Designing a nanobody against the MPN domain of Bpro_0948

The starting design is a 117-residue nanobody that rests against a helix and neighbouring loops of its target, the MPN domain of the UPF0758 protein Bpro_0948 from Polaromonas sp. All structures and outcomes here are computed predictions, untested by experiment.

Target: LFSTPQAVRDYLQLQLGGRPHEIFAVLFLDSQHRLIALEELFRGTLTQTSVYPREVVVRALALNAASVVLAHNHPSGAATPSRADEALTQTLKSALALVDVRVLDHFVVTSTQAVSMAELGLL

Starting nanobody: QLQLVESGGGLVQAGGSLRLSCTASGSIETMGWFRQGPGKEREFVASIDRNGGVPYYVDSVKGRFTISRDNAKNTLYLQMNSLKSEDTAVYYCAATDDYSPTGTIHWGKGTRVTVSS

This is the structural model for those sequences.
């Protein structure tokens, strides 16, 4: 149960924090914020064109998700969200809103931290 | 419920070695080690998954620490060699289980490692 931001951060650091290449992942959540699934949707250099909103929407509907948390790691260790991260977030937020799925946050994950874009005002 | 029991911590001189163990009460998908040094936030150290067996390490421990697991015993190991004072921390075992659609992370109580100069 993801009842606090810290629980989400810990989970993401365990799953993504040490990965040697960039991974974009989505936590699909039910209406009670329970994890339905974590899916890794892309490996490699993350750009807006590397993650297709259609694929995220298809998975969200297939899993009956009420909300999602977006995540990706930076193997270089820099936790600052890029402008590409912001653009991808807005695109996915818009696409998912059309099907009543909320984007709750987007985390940039390193080995030492998971930075919330929502807390930075970038969601 | 899934329980994790750590052992192997202690006091060691710089350059020395310790081996940490963590035994899980059930089947585990991903296991890893985190550590929290004095006055610092908890940081990822290493992880290993069931299927790949390819371990991942934070850069500061690469070449010195080796993570491994014995799936028959549900046990995770961390071999720590060439220890430095900066490795002083409480080391926590963390795991997700095979059945966890809930996103629950199971944590051990931690085992203290102190590296003296």
């Amino acid at each position: 149960l993801f009842s606090t931001p810290q629980a989400v951060r810990d989970y993401l650091q365990l799953q993504l924090g040490g990965r040697p290449h960039e991974i974009f992942a989505v936590l699909f959540l039910d209406s009670q914020h329970r994890l339905i699934a974590l899916e890794e949707l892309f490996r490699g250099t993350l750009t807006q064109t590397s993650v297709y909103p259609r694929e995220v929407v298809v998975r969200a509907l297939a899993l009956n998700a009420a909300s999602v948390v977006l995540a990706h790691n930076h193997p270089s260790g820099a936790a600052t969200p890029s402008r590409a991260d912001e653009a991808l977030t807005q695109t996915l937020k818009s696409a998912l809103a059309l099907v009543d799925v909320r984007v709750l946050d987007h985390f940039v994950v390193t080995s030492t931290q998971a930075v919330s874009m929502a807390e930075l005002g970038l969601l | 419920q899934l329980q994790l029991v750590e052992s192997g911590g202690g006091l060691v001189q710089a350059g020395g070695s310790l081996r940490l163990s963590c035994t899980a009460s059930g089947s585990i998908e991903t296991m890893g080690w985190f550590r929290q040094g004095p006055g610092k936030e908890r940081e990822f150290v290493a992880s290993i998954d069931r299927n790949g067996g390819v371990p991942y390490y934070v850069d500061s421990v690469k070449g010195r620490f080796t993570i491994s697991r014995d799936n028959a015993k549900n046990t995770l190991y961390l071999q720590m060699n060439s220890l430095k004072s900066e490795d002083t921390a409480v080391y926590y075992c963390a795991a997700t289980d095979d059945y966890s659609p809930t996103g629950t992370i199971h944590w051990g109580k931690g085992t203290r490692v102190t590296v003296s100069s």

Numbering runs sequentially along each chain, not by an antibody scheme. Binder Thr30, Phe34, Thr96, Ile105 and Trp107 cover the target helix from Asp10 to Leu14, and binder Arg42 forms a salt bridge with Asp10. Binder Tyr56 lies on the target's Gly18–Pro20 loop.

The first round makes P101G/G103N/T104P. Pro101 shares a backbone hydrogen bond with target Leu35, while Gly103 and Thr104 only graze the target. Is this an upgrade or a downgrade? A predicted upgrade, and the changes are kept. Gly101 bonds to the backbone of target Leu1 instead, and Pro104 settles against target Phe2 and Tyr11. Proline suits aromatic neighbours, which may help, though no change is isolated.

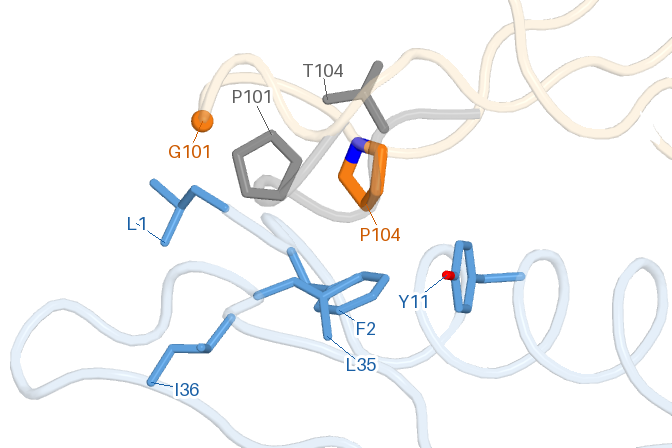
T104P and P101G near target Leu1, Phe2, Tyr11 and Leu35, with old side chains gray, new ones orange and target residues blue. Dashes in these pictures mark polar contacts in a single prediction; some don't hold up in repeat predictions, and the text doesn't count them.

In T96D/G101T, the residues replaced touch target Tyr11 and Leu1, respectively. Would you expect this to destabilise the complex? Yes, it is predicted to be less stable, so the pair is dropped. Thr101 keeps the backbone bond, but Asp96 trades Tyr11 packing for a hydrogen bond to target Gln15, perhaps a poor return for partly burying a charge.

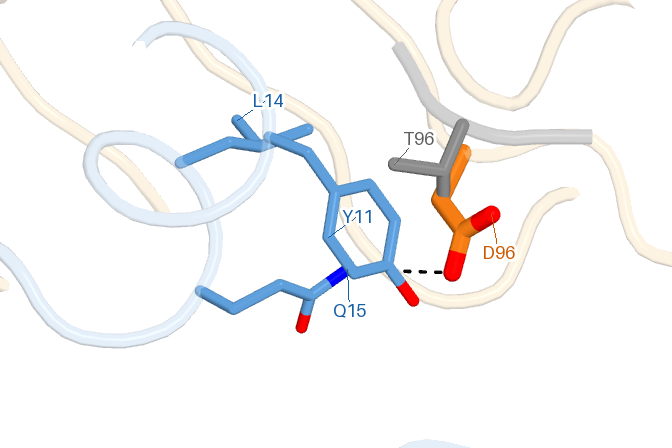
T96D beside target Tyr11, Leu14 and Gln15.

Next comes E29D/T30R/S100P. Only Thr30 has steady contacts, with target Leu14 and Gln15. Would ordering this give you a better binder? Yes, by prediction, and it becomes the best design so far. Arg30 lies along Leu14 and Gln15 despite the like charge of target Arg19 nearby, and Pro100 meets target Leu35. Binder Ser47 also gains a hydrogen bond to Leu14's backbone. The added packing plausibly outweighs the repulsion.

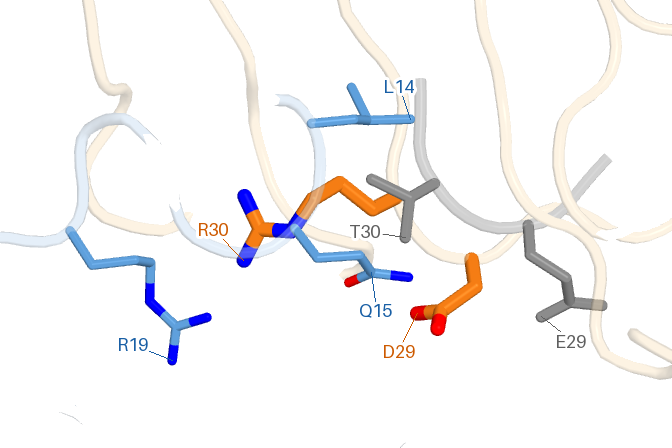
T30R and E29D with target Leu14, Gln15 and Arg19.

A95V/T96L enlarges Ala95, which brushes target Leu14, and Thr96, which rests on target Tyr11. Upgrade or downgrade? A large predicted downgrade, and it is discarded. The nanobody can no longer be placed reliably, possibly because there is little room for bulk here.

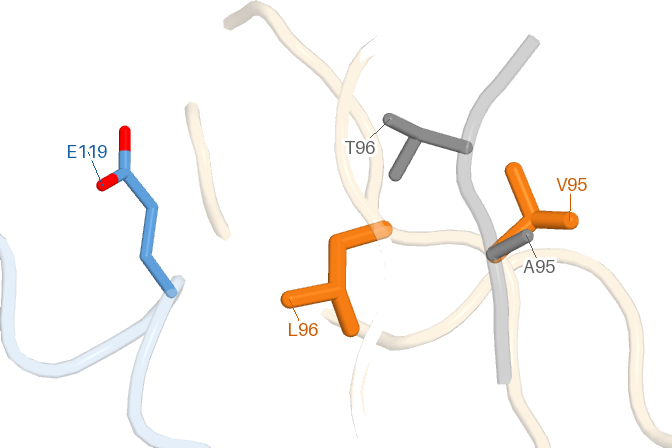
T96L and A95V with target Glu119, the old binder laid onto the new pose.

M31I/S47F/Y56D alters Met31, which skims target Leu14, Ser47, which bonds to that residue's backbone, and Tyr56 on the target loop. Should the complex be less stable? Yes, far less in the prediction, so nothing is kept. No dependable arrangement emerges. Phenylalanine cannot make serine's hydrogen bond and aspartate lacks tyrosine's broad face, so either could contribute.

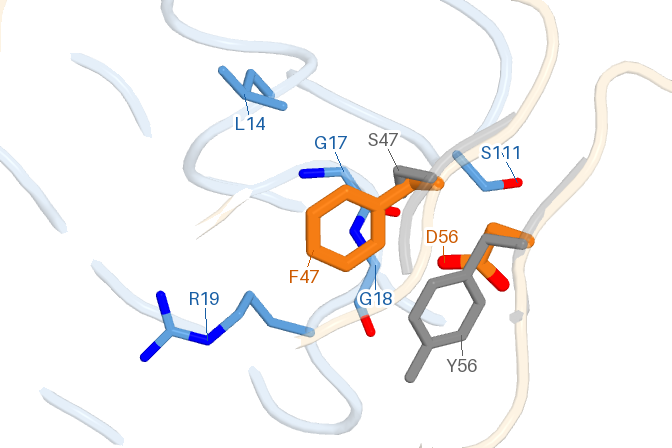
Y56D and S47F near target Leu14, Gly18 and Arg19, the old binder laid onto the new pose.

R30N/G101R replaces Arg30, on target Leu14 and Gln15, and Gly101, now backbone-bonded to target Leu35. Would this order bring a better binder? No, a much worse one is predicted, and it is set aside. Asn30 still touches Leu14 and hydrogen-bonds to Gln15, but Arg101 hardly reaches Leu35, and binder Phe34 and Ser47 lose their Leu14 contacts. The nanobody seems to shift on the helix.

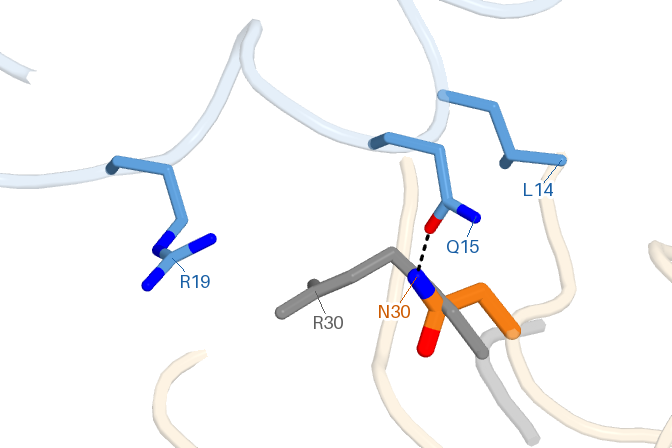
R30N beside target Leu14, Gln15 and Arg19.

R30D/A94M/I105Y changes Arg30 again, along with Ala94, at the edge of target Leu14, and Ile105, on target Asp10, Tyr11 and Leu14. Is it a step up or down? A long step down in predicted binding, and it is not kept. Met94 gains packing, but Asp30 and Tyr105 leave Leu14, and binder Arg42 loses its salt bridge. The larger side chains may push the helix out of place.

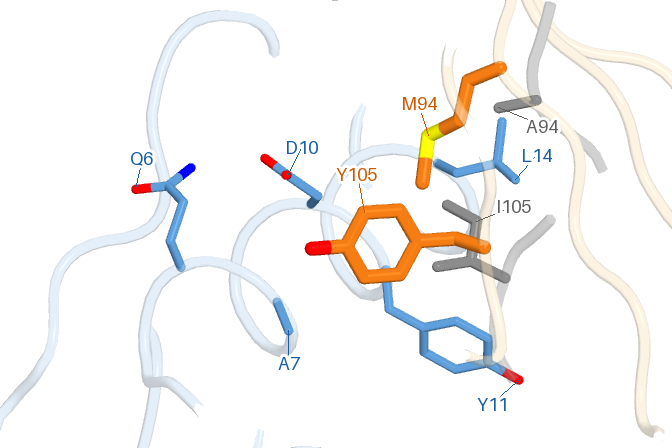
I105Y and A94M against target Ala7, Asp10, Tyr11 and Leu14.

M31V/S47M revisits Met31's light touch on target Leu14 and Ser47's bond to it. Would you expect a destabilised complex? Yes, the predicted loss is large, and both changes are dropped. The binding position becomes uncertain even with binder Tyr56 intact, suggesting that Ser47's small size, Met31's role in the fold, or both, matter.

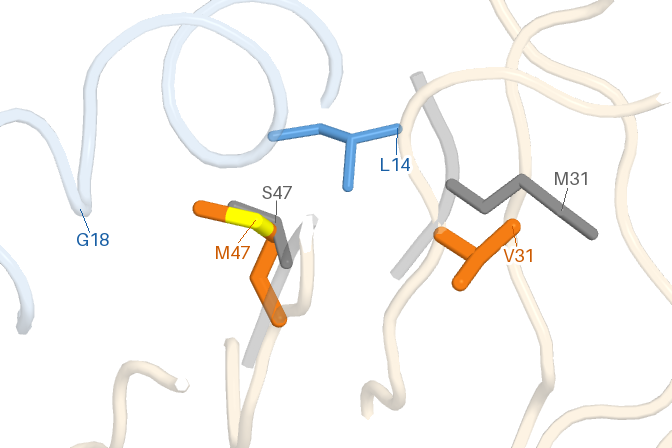
S47M and M31V near target Leu14 and Gly18.

R30Q/N103K/I105L swaps the helix contacts Arg30 and Ile105, plus Asn103, which just reaches target Leu1. Would you get a better binder? No, a far worse one as modelled, so it is left behind. With no trustworthy placement, contacts cannot say which change is responsible.

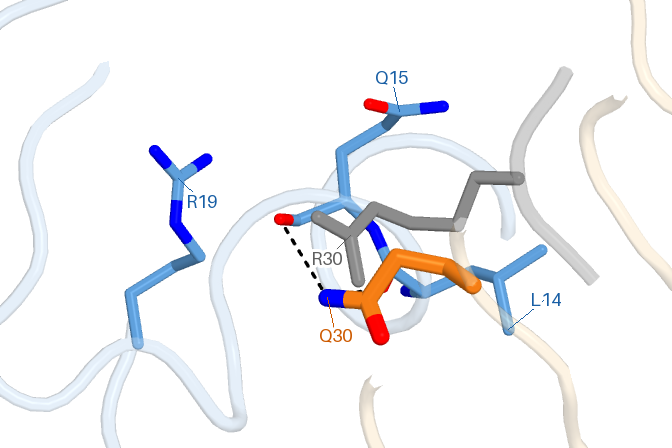
R30Q with target Leu14, Gln15 and Arg19.

S47V/T96Q/T102Q replaces Ser47 and Thr102, bonded to the backbones of target Leu14 and Leu1, and Thr96, against target Tyr11. Upgrade or downgrade? A steep predicted downgrade, also discarded. The nanobody finds no convincing seat, which fits a preference for small side chains at 47 and 96 without proving it.

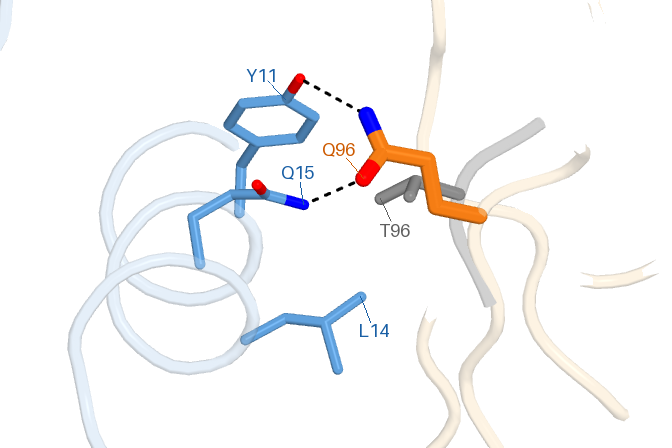
T96Q beside target Tyr11, Leu14 and Gln15.

In P55A/D97P/T102D, Pro55 and Asp97 have no lasting contacts, while Thr102 has its backbone bond to target Leu1. Would this destabilise the complex? No, it is predicted to be stabilised, and all three changes carry forward. Asp102 keeps that bond and adds a salt bridge with target Arg34. This charge pair is a plausible source of the gain, although binder Ser47 and Gly101 lose their bonds to target Leu14 and Leu35.

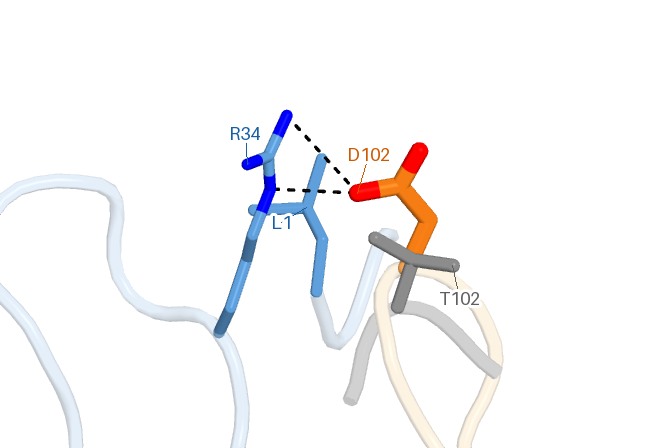
T102D with target Leu1 and Arg34.

T96E/G101R/D102S changes Thr96, on target Tyr11, Gly101, bonded to target Leu1, and the salt-bridging Asp102. Would ordering it improve your binder? No, predicted binding is worse, and it is dropped. Glu96 hydrogen-bonds to target Tyr11 and Gln15, and the Leu1 bonds survive. However, Ser102 loses target Arg34 and binder Ile105 slips off Tyr11, losses that may outweigh the new bonds.

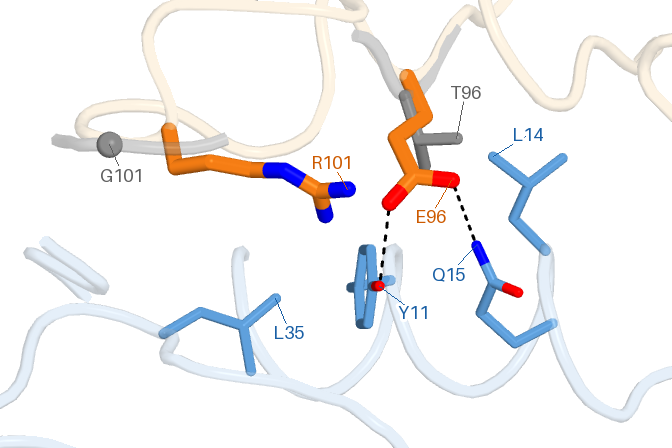
T96E and G101R near target Tyr11, Gln15 and Leu35.

R30E/Y56W/D102Q replaces Arg30 on the target helix, Tyr56 on the adjoining loop and Asp102 at target Arg34. Is it an upgrade or a downgrade? A computed downgrade, so it is not adopted. Trp56 covers the same loop residues, but Glu30 gives up target Leu14 and Gln102 has no salt bridge, making those two the likelier causes.

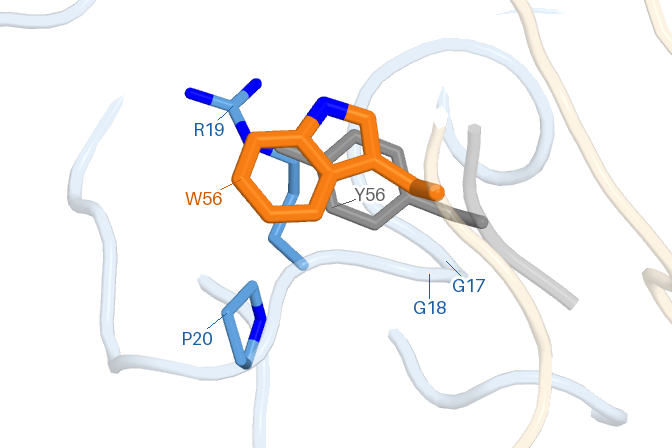
Y56W against target Gly18, Arg19 and Pro20.

A55T/D102G/I105L alters Ala55, which has no steady contact, Asp102 at target Arg34, and Ile105 on the helix. Would you expect stability to fall? Yes, sharply in the prediction, and the variant is rejected. Gly102 retains only the backbone bond, and Leu105 no longer reaches target Leu14. Stripping away the side chain that meets Arg34 may be costly.

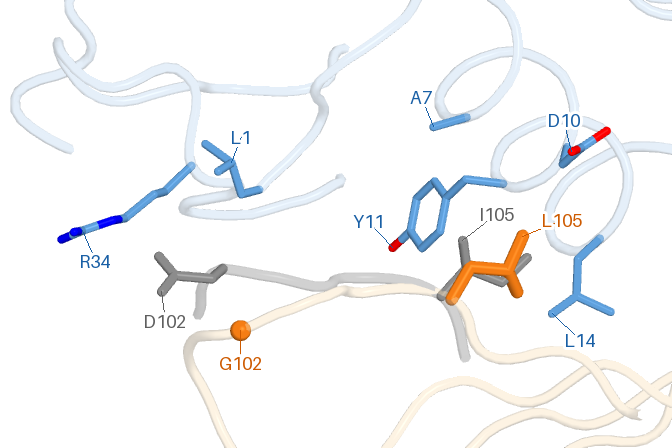
I105L and D102G with target Leu1, Asp10, Tyr11, Leu14 and Arg34.

Y56T/D102W shrinks Tyr56, on the target's Gly18–Pro20 loop, and enlarges Asp102, at target Arg34. Would this give you a better binder? No, a roughly equivalent one is predicted, so the best design so far stands. Thr56 hydrogen-bonds to the backbone of target Gly17, and Trp102 leans on Arg34. Aromatic rings pair well with arginine, so this contact may stand in for the salt bridge.

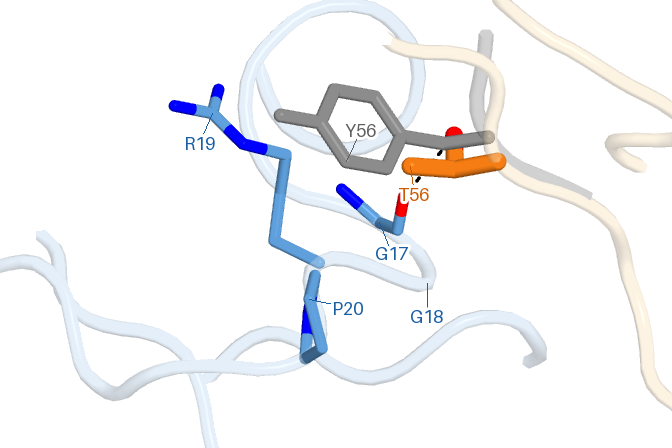
Y56T beside target Gly17, Gly18, Arg19 and Pro20.

G52S/I105L changes Gly52, with no steady contact, and Ile105, on target Asp10, Tyr11 and Leu14. Upgrade or downgrade? A slight predicted upgrade, and it is kept. Ser52 gains no contact and Leu105 loses Leu14, so contacts do not explain it. The result does suggest that leucine alone was not behind the earlier losses.

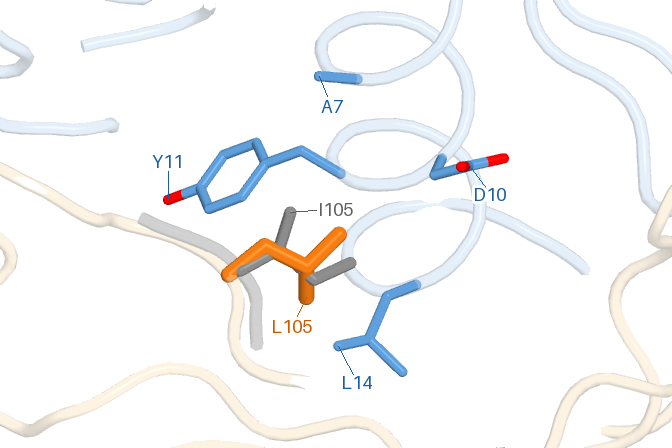
I105L against target Asp10, Tyr11 and Leu14.

The best design overall carries E29D/T30R/G52S/P55A/D97P/S100P/P101G/T102D/G103N/T104P/I105L. It is predicted to bind far better than the start, with a confidently modelled interface.

Final nanobody: QLQLVESGGGLVQAGGSLRLSCTASGSIDRMGWFRQGPGKEREFVASIDRNSGVAYYVDSVKGRFTISRDNAKNTLYLQMNSLKSEDTAVYYCAATPDYPGDNPLHWGKGTRVTVSS

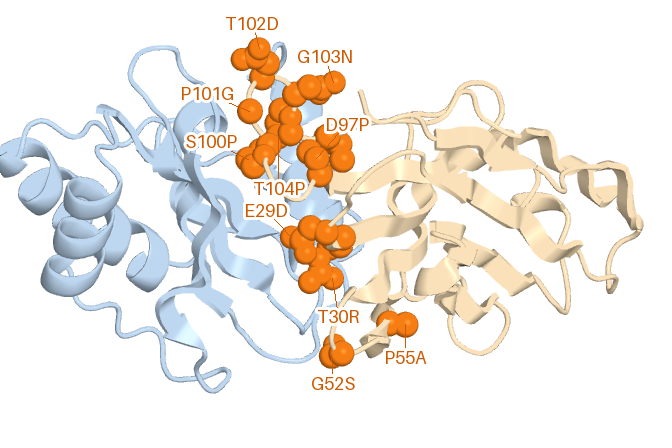
The final complex, target pale blue and binder pale orange, with side chains that differ from the start as orange spheres.

The predictions favor covering the target helix with aromatic and aliphatic side chains: binder Phe34, Phe44, Trp107 and leucine or isoleucine at 105. Binder Arg42 pairs with target Asp10, and binder Arg30 lies along target Leu14 and Gln15. Prolines at 100 and 104, with glycine at 101, suit the patch around target Phe2, Tyr11 and Leu35. Position 102 does best when it bonds to target Leu1's backbone and also engages target Arg34, through aspartate or perhaps tryptophan. Position 56 should cover the target loop around Gly18, as tyrosine or threonine does.

Because changes come in groups, the cautions are inferences. The predictions favor leaving binder Ser47 and Thr96 small and uncharged, and avoiding extra bulk at 94, 95 and 105, replacement of Arg30, or any residue at 102 that lets go of target Arg34.